# Designing a minibinder for a bacterial DUF3558 domain-containing protein

Target sequence: MRNRTLTAAATAAGLALALSACTSGDPDPAPTADDTAVTSDDGLEGTAGNQGWMCNYVSPTAIELANGSAPGTTRMLVTEDTEDSWVCEVLVGGKGEQEPVIELSIRLGEQAREQARDRAEAADGVEPGPDHLGVSFVSPGLVTGLTMCKDPQSTDVADKIPYALVAESLGQTDEETTKKLQTALTETAKGLDQSVGCSPKLALKEDAAAQTDGR

Starting binder: QESLEELLERILRVYREYRRYYYDDDDDDEEERERLRDEFYALIRRFAKRTGLTRLELHFFFQDIFNNQ

Computed backbone of the complex, before any changes:
């Protein structure tokens, strides 16, 4: 079943419920994601963020910049939630008028990496991004980071899989907005490294070797 | 033998030690940093196997926990 609930614990909710006795200082919680707050009482789609932060890593300032003005009501909606993809949108607006203004995605695998790279390289005004995002690209309103992370499900501890991280404004694409998208991806990459272990340096090294090889 | 709760407590203990090296600009202790990193991710791998969490589920679970430390 795809978990559409927006409590950040919704992704962790299945585990937290299975590990509810896990009292590592983890508050209970988990206030439960199963409040079925996918649609709130005011008829808005999505759920509230955490102190204005949406999609785990998108700041209130990023949302205001992408929207071009103070957004009023904001919600987050996870639109893909599979083994290999997590896509989260920040919605602004009232009942019947909600529109996405930012999309943040984490996708896994070689195909996802190639698709994100192709899209990034095709964007007008693309420049190289920072090395801490791996092979990375910045263009107005679009930031892409291609990194390699450990695979906790593989039997070989040396196995790594590619991760494609993308932050996009569906509203304003000015420089300040784009910098906040880069901040959101930086927090995402940092969180992935903390939890599963990532090597943007490995991604850069493999990319450099592939370009030298001419393949 | 080790309960899942005990494993999680061990993970959090190692994370707190490893986190000190994560933000430390001084690399005099690079061997200890690598040992802690290896131990930390070995424990994460064990936790993943015992829980059956997907890669993304594992990420968000630990992000929620680590952000509350």
């Amino acid at each position: 079943m795809r978990n559409r609930t927006l409590t950040a614990a919704a992704t962790a909710a299945g585990l937290a419920l299975a590990l509810s006795a896990c009292t590592s200082g983890d508050p209970d919680p988990a206030p439960t994601a199963d409040d079925t707050a996918v649609t709130s009482d005011d008829g808005l789609e999505g759920t509230a963020g955490n102190q204005g932060w949406m999609c785990n890593y998108v700041s209130p300032t990023a949302i205001e910049l992408a929207n071009g003005s103070a957004p009023g009501t904001t919600r987050m909606l996870v639109t893909e939630d599979t083994e290999d993809s997590w896509v989260c949108e920040v919605l602004v607006g009232g009942k019947g008028e909600q529109e996405p203004v930012i999309e943040l995605s984490i996708r896994l695998g070689e195909q996802a990496r190639e698709q994100a790279r192709d899209r990034a390289e095709a964007a007008d005004g693309v420049e190289p991004g920072p090395d801490h995002l791996g092979v990375s690209f910045v263009s107005p309103g679009l930031v892409t980071g291609l990194t390699m992370c450990k695979d906790p499900q593989s039997t070989d501890v040396a196995d790594k899989i590619p991760y494609a991280l993308v932050a996009e404004s569906l509203g304003q694409t000015d420089e300040e907005t784009t910098k906040k998208l880069q901040t959101a991806l930086t927090e995402t990459a940092k969180g992935l490294d903390q939890s599963v272990g990532c090597s943007p340096k490995l991604a850069l090294k493999e990319d450099a070797a592939a370009q030298t090889d001419g393949r | 033998q080790e309960s899942l709760e005990e494993l999680l407590e061990r993970i959090l203990r190692v994370y707190r030690e490893y986190r000190r090296y994560y933000y430390d600009d001084d690399d005099d202790d690079e061997e200890e940093r690598e040992r802690l990193r290896d131990e930390f991710y070995a424990l994460i791998r064990r936790f993943a196997k015992r829980t059956g969490l997907t890669r993304l589920e594992l990420h968000f679970f630990f992000q929620d926990i680590f952000n509350n430390q």

All structures and binding effects described here are computed rather than measured.

## Aromatic contacts and the loop into helix 3

Trial 1 applies Y22F+F47M+F60Y to the starting binder, our first reference, and makes it a far poorer predicted binder. In the reference, binder Y22 hydrogen-bonds to target D193, F47 rests on target L15, and F60 lies against target T11, N56 and W86. The variant has no reliable placement on the target. Losing one hydroxyl, gaining another or giving up a ring could each be responsible.

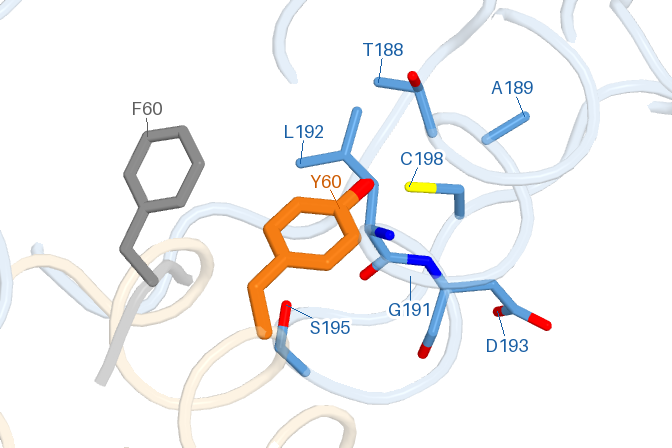
F60Y, overlaid on the reference pose near target G191, L192 and S195, with the old side chain gray, the new one orange and target residues blue. The close-ups each come from a single predicted structure, whose polar contacts are dashed; the discussion ignores those that don't recur across predictions.

In trial 2, with T54N+F66N, predicted engagement of the target falls sharply. Binder T54, in the loop before helix 3, sits against target E83, while F66 grazes target Q194 and S195. Both replacements remove nonpolar surface, which may explain why no convincing complex emerges.

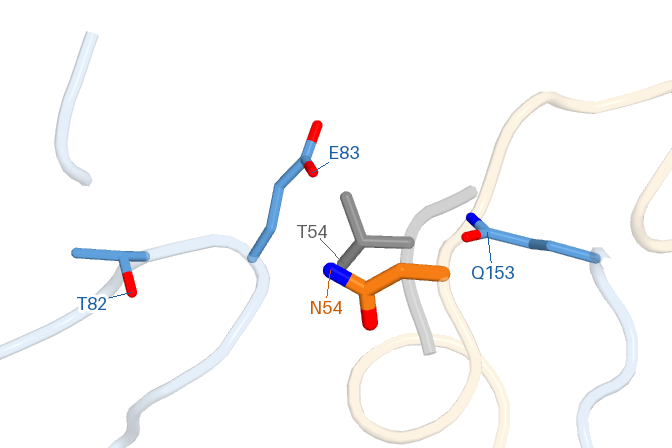
T54N, overlaid on the reference pose beside target T82, E83 and Q153.

Trial 3, L53Y+R55W, greatly weakens predicted binding. Binder L53 touches target L15 and makes a backbone hydrogen bond to Q153. Binder R55 lies among target L108, P152, Q153 and I161 and forms a salt bridge with D151. The variant's pose is uncertain, perhaps because the large rings crowd this junction.

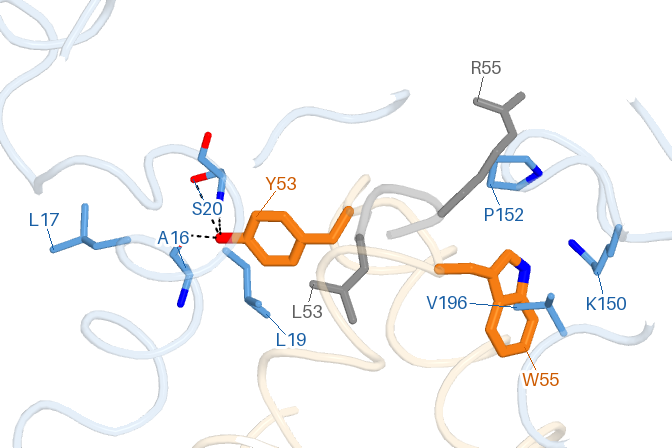
R55W and L53Y, with target A16, L17, K150, P152 and V196.

The trial 4 variant, A48D+F66L, is expected to bind much worse. Binder A48 only brushes target P152, as F66 does Q194 and S195, yet the model can no longer place the binder securely. A carboxylate beside the proline ring may be costly, although F66L could also contribute.

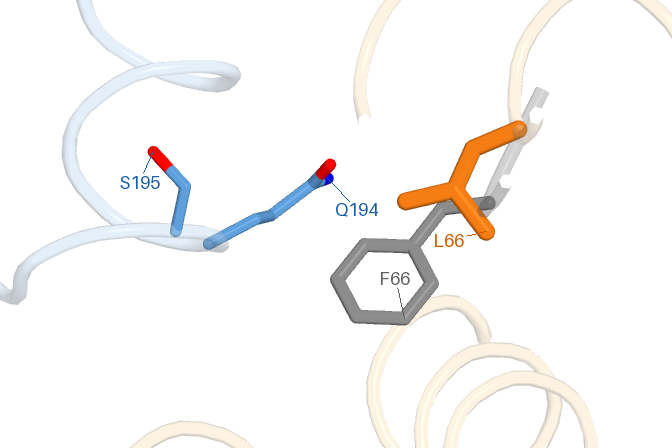
F66L beside target Q194 and S195.

In trial 5, R45D+E57M+F66Y gives a far poorer predicted binder than the reference, with no dependable pose. Binder R45 hydrogen-bonds to the backbone of target D151 and S154 and leans on P152 and V157, whereas E57 and F66 make only glancing contacts. Aspartate is short and cannot donate those bonds, making R45D a plausible cause. The starting binder remains the reference.

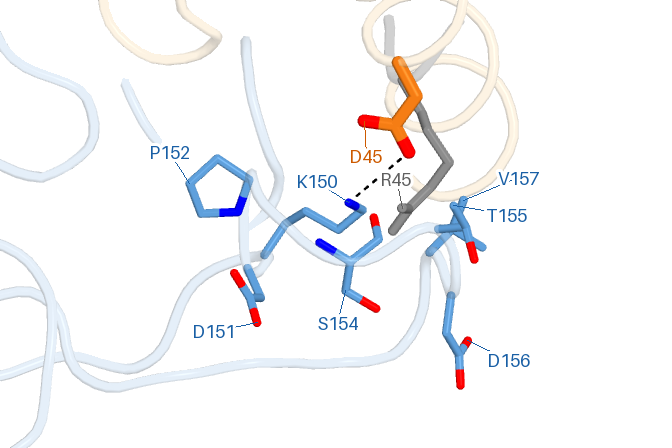
R45D beside target D151, P152, S154 and V157.

## Helix 3 and its neighbors

With Y23F+Q63R in trial 6, predicted engagement holds about steady. Binder position 23 trades a hydrogen bond to target Q194 for packing against K190. Position 63 leaves target G191 and Q194, and the longer arginine instead hydrogen-bonds to N56 and Y57, while binder F60 loses touch with target N56. Gains and losses appear to balance, and the edits are not kept.

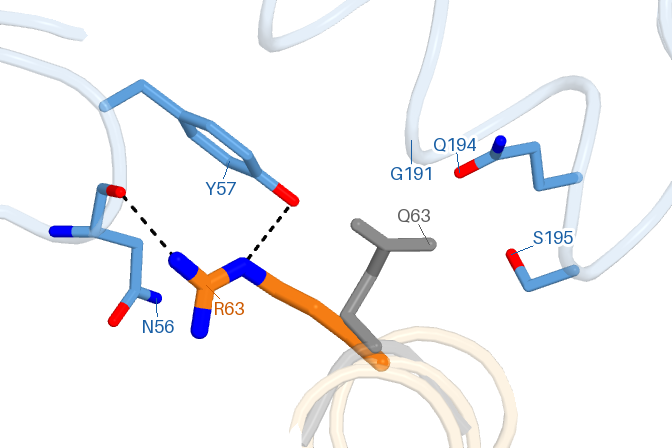
Q63R among target N56, Y57, G191 and Q194.

Trial 7, R55P+Q63M, strengthens predicted binding. Binder P55 keeps contact with target L108 and P152 but gives up the salt bridge to D151 and the hydrogen bond to Q153. M63 still covers target G191, without glutamine's hydrogen bonds. The pose shifts, bringing binder A48 against target P152 and Y22 against D193.

Proline often suits the first turn of a helix, and methionine can lie over the surface that a glycine leaves open. Either could help, and together they show that the lost polar contacts are dispensable here. This variant becomes the reference.

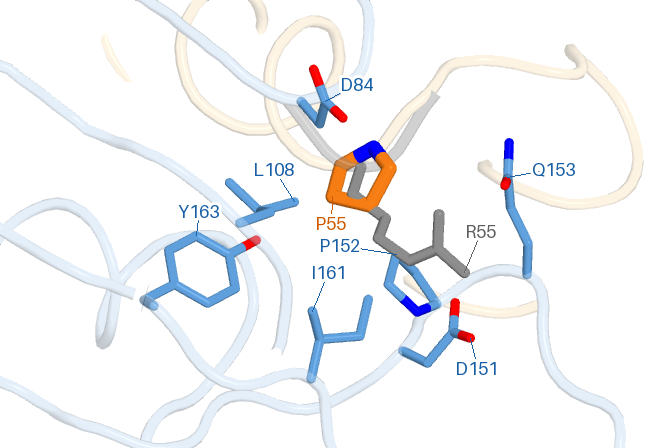
R55P among target L108, D151, P152 and Q153.

The trial 8 variant, L8V+Y22E+Y23L+L58S, is predicted to bind much worse and finds no trustworthy pose. In the reference, binder Y22 and Y23 hydrogen-bond to target D193 and Q194, L58 touches target P152, and L8 has no persistent target contact. Glutamate at 22 might be repelled by D193, but the other edits prevent a firm assignment.

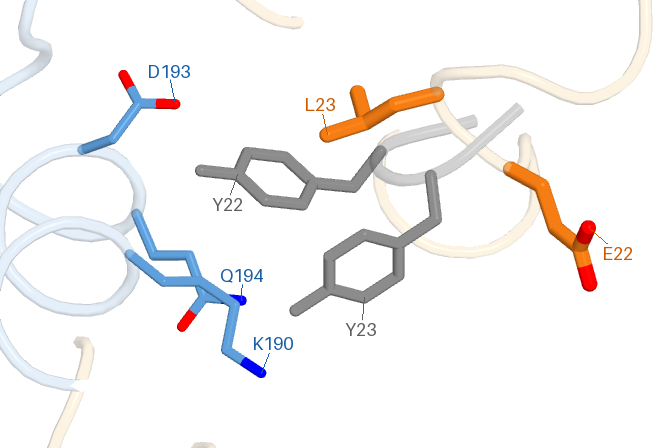
Y23L and Y22E, overlaid on the reference pose near target K190, D193 and Q194.

Relative to the reference, R37N+P55Y in trial 9 makes a far poorer predicted binder. It removes the salt bridge from binder R37 to target D193 and puts a large ring where P55 meets target L108 and P152. The pose is again unresolved. Together with trial 3, this suggests that position 55 accepts proline or a flexible chain more readily than a bulky aromatic.

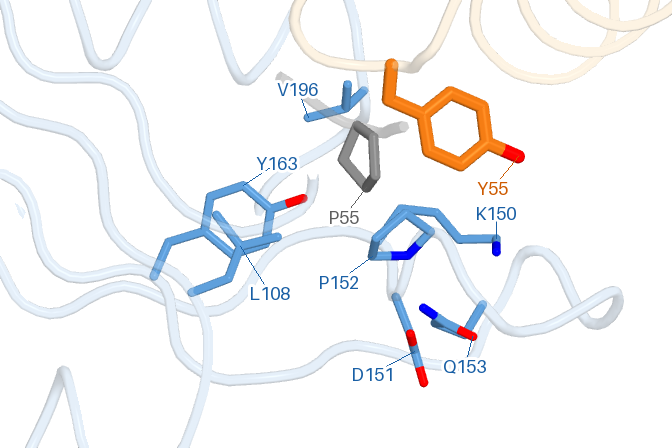
P55Y among target L108, P152, Q153 and V196.

In trial 10, with E57D+F60Y+I65L, predicted engagement drops steeply. The pose shifts, and binder Y60 keeps target W86 but exchanges N56 for R4. Binder D57 skims target R4 and T5, and position 65 still has no lasting target contact. Both variants containing F60Y fare badly, hinting that the hydroxyl is unwelcome, though neither tests it alone. The reference stays.

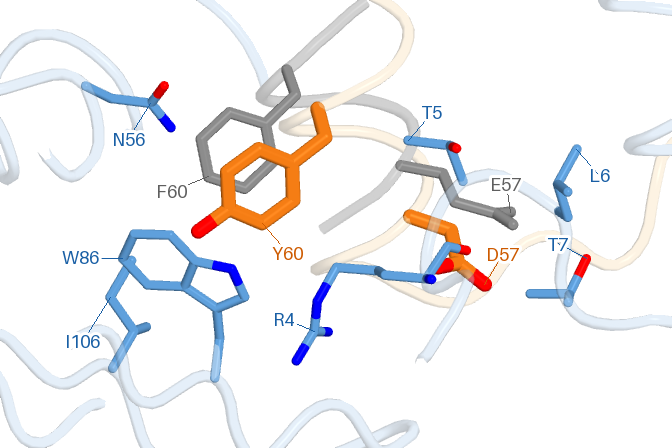
F60Y and E57D near target R4, T5, N56 and W86.

## Around target Q194 and P152

Trial 11, Y15N+Y22I+L58Q+F62L, improves predicted binding. Binder N15 gains a hydrogen bond to target Q194, and I22 rests on K190 and Q194 in place of tyrosine's bond to D193. Binder Q58 leaves target P152 to hydrogen-bond with the S195 backbone, while L62 settles against S195 more fully than phenylalanine does.

As the pose shifts, binder Y18 takes up a hydrogen bond to target D193, Y41 reaches the backbone of target C198, and the R37 salt bridge disappears. Smaller side chains at 15, 22 and 62 may let the helices fit together differently, with amides serving the target's polar groups. The gain belongs to the whole set, which becomes the reference.

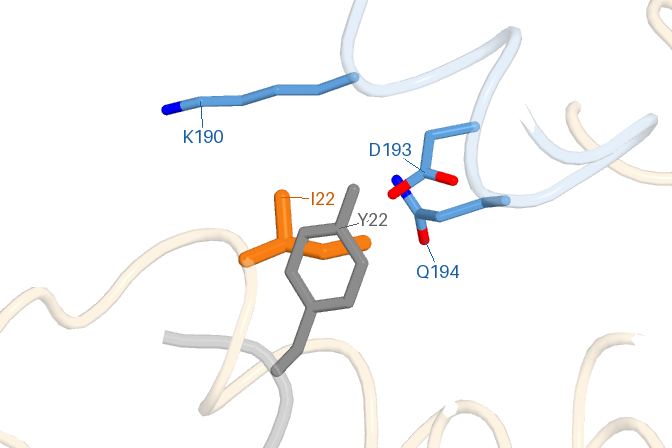
Y22I beside target K190, D193 and Q194.

The trial 12 variant, Y23F+Y41W+F66M, is expected to bind about as well as the reference. Binder F23 loses the hydrogen bond to target Q194 but spreads over H132, T186, A189 and K190. W41 retains contact with target K150 and G197 and a hydrogen bond to D193, which the indole NH can donate, but loses the bond to the C198 backbone. M66 still touches target Q194, and binder D25 gains a salt bridge with target K201. These look like even trades, and none is carried forward.

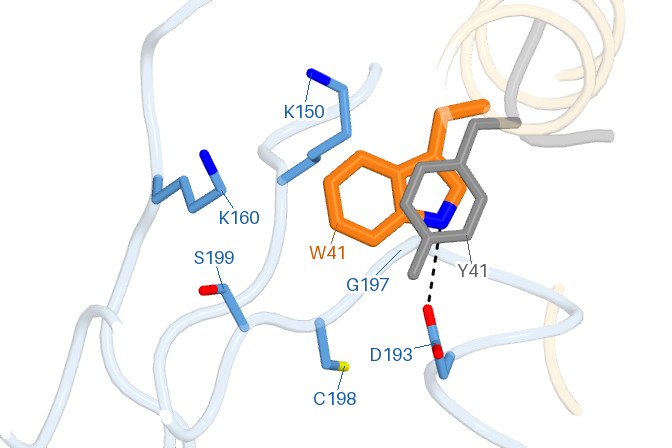
Y41W among target K150, D193, G197 and C198.

In trial 13, F40M+K49R+E57H makes a better predicted binder than the reference. Binder K49 only grazes the target loop around P152, whereas R49 hydrogen-bonds to the backbone of P152 and S154. Arginine's guanidinium is well suited to bridging backbone carbonyls. Binder M40 makes less contact with target Q194 than phenylalanine does, and H57 just reaches target D81. K49R offers the clearest explanation, though it is not isolated. All these edits enter the new reference.

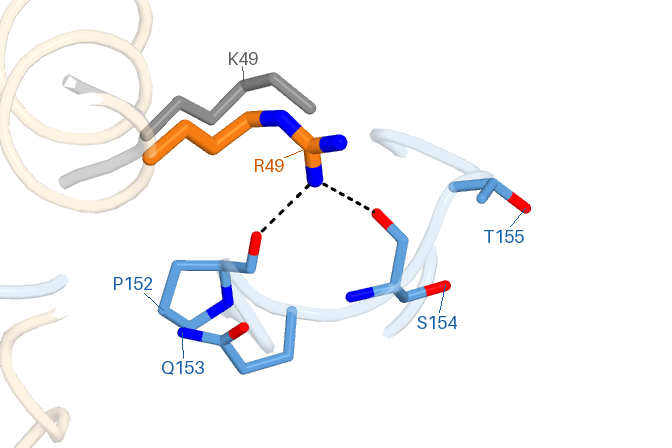
K49R beside target P152, Q153, S154 and T155.

## Helices 1 and 2 and their surroundings

With L12V+D28E in trial 14, predicted engagement is essentially unchanged. Neither binder position contacts the target consistently, before or after. Binder R19 and Y23 lose their hydrogen bonds to target Q194, suggesting that those bonds are not essential. The edits are dropped.

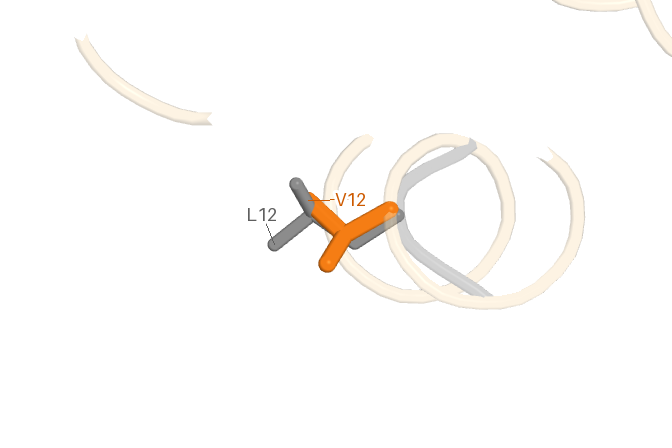
L12V, with the old binder overlaid on the new pose and no target residue close enough to draw.

Trial 15, E9Q+D28E+L36A, leaves predicted binding about where it is. None of these binder positions has a lasting target contact in either design, which probably explains why removing a charge and shortening a leucine have so little effect. The reference is unchanged.

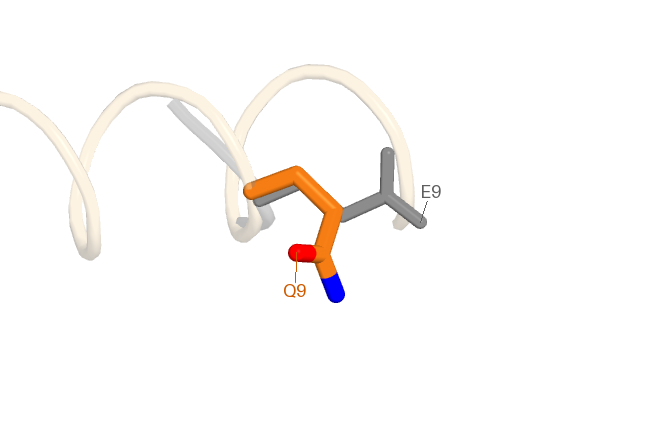
E9Q, with no target residue close enough to draw.

The trial 16 variant, R19A+L36A+R46L, is predicted to bind about the same. Alanine at binder position 19 cannot hydrogen-bond to target Q194, while binder I22 gains contact with target D193. Positions 36 and 46 remain without regular target contacts. As in trial 14, the R19 bond seems expendable. These edits are not kept.

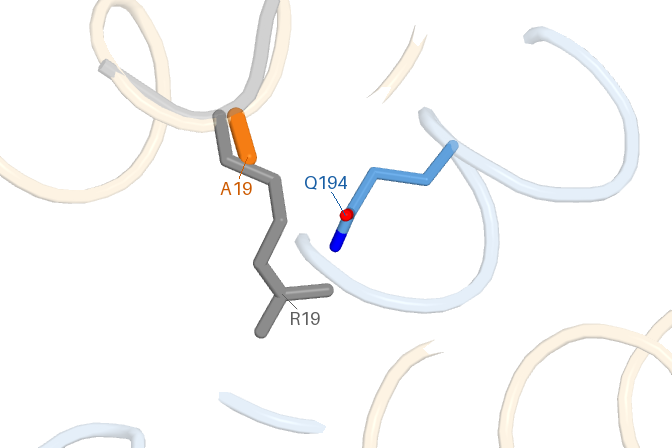
R19A beside target Q194, with the old binder overlaid on the new pose.

In trial 17, I22F+A48Y+H59Q makes a far poorer predicted binder, with no reliable pose. The edits enlarge binder I22, which lies on target K190 and Q194, and A48, which meets P152. They also replace H59, which hydrogen-bonds to target Y57 and S195 and sits against G191 and L192. Crowding or loss of the imidazole's fit could explain the decline.

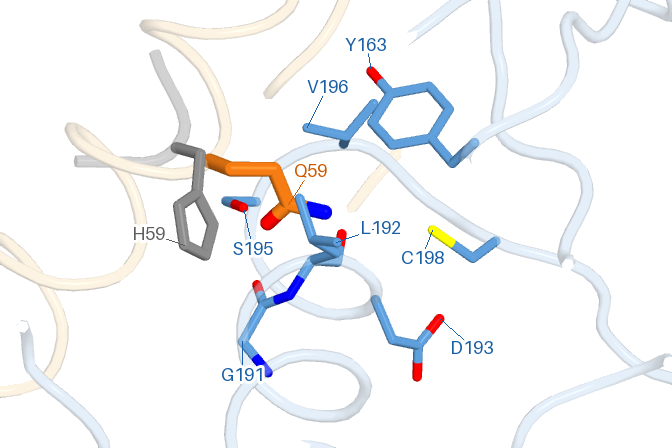
H59Q, overlaid on the reference pose near target G191, L192 and S195.

## The interface as a whole

The best design is the trial 13 variant, carrying Y15N+Y22I+F40M+K49R+R55P+E57H+L58Q+F62L+Q63M. It is predicted to bind far better than the starting binder, with a confidently modelled interface.

Final binder: QESLEELLERILRVNREYRRYIYDDDDDDEEERERLRDEMYALIRRFARRTGLTPLHQHFFLMDIFNNQ

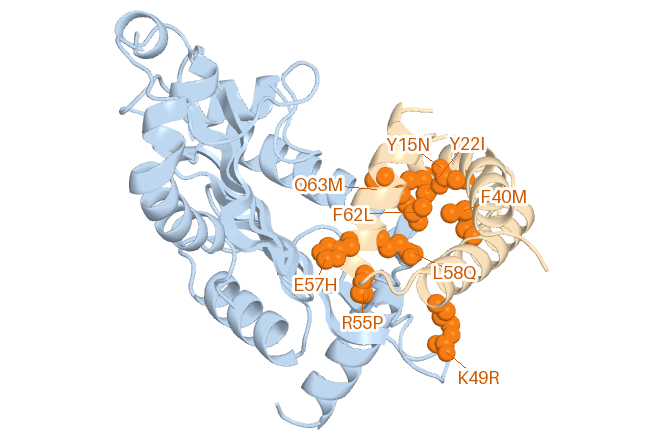
The final complex, with the target pale blue, the binder pale orange and side chains that differ from the start as orange spheres.

Along target K190–C198, the predictions favor a mixture of hydrogen bonding and nonpolar packing. Binder N15, Y18, Y41, Q58 and H59 supply polar partners for target D193, Q194, S195 and C198, while I22, I44, L62, M63 and F66 cover the same stretch. Position 23 tolerates tyrosine or phenylalanine, and position 41 tyrosine or tryptophan.

At the target's P152 loop, the predictions favor arginines at binder positions 45 and 49 to reach the backbone, with compact residues at 48 and 55. Nearby, binder L56 provides a hydrophobic contact with target I106 and L108, and F60 lies against target N56 and W86.

The predictions argue against bulky aromatics at binder positions 48 and 55, aspartate at 45 or 48, phenylalanine or glutamate at 22, and tyrosine at 60. Each of these appears only alongside other edits, so treat them as cautions rather than isolated effects.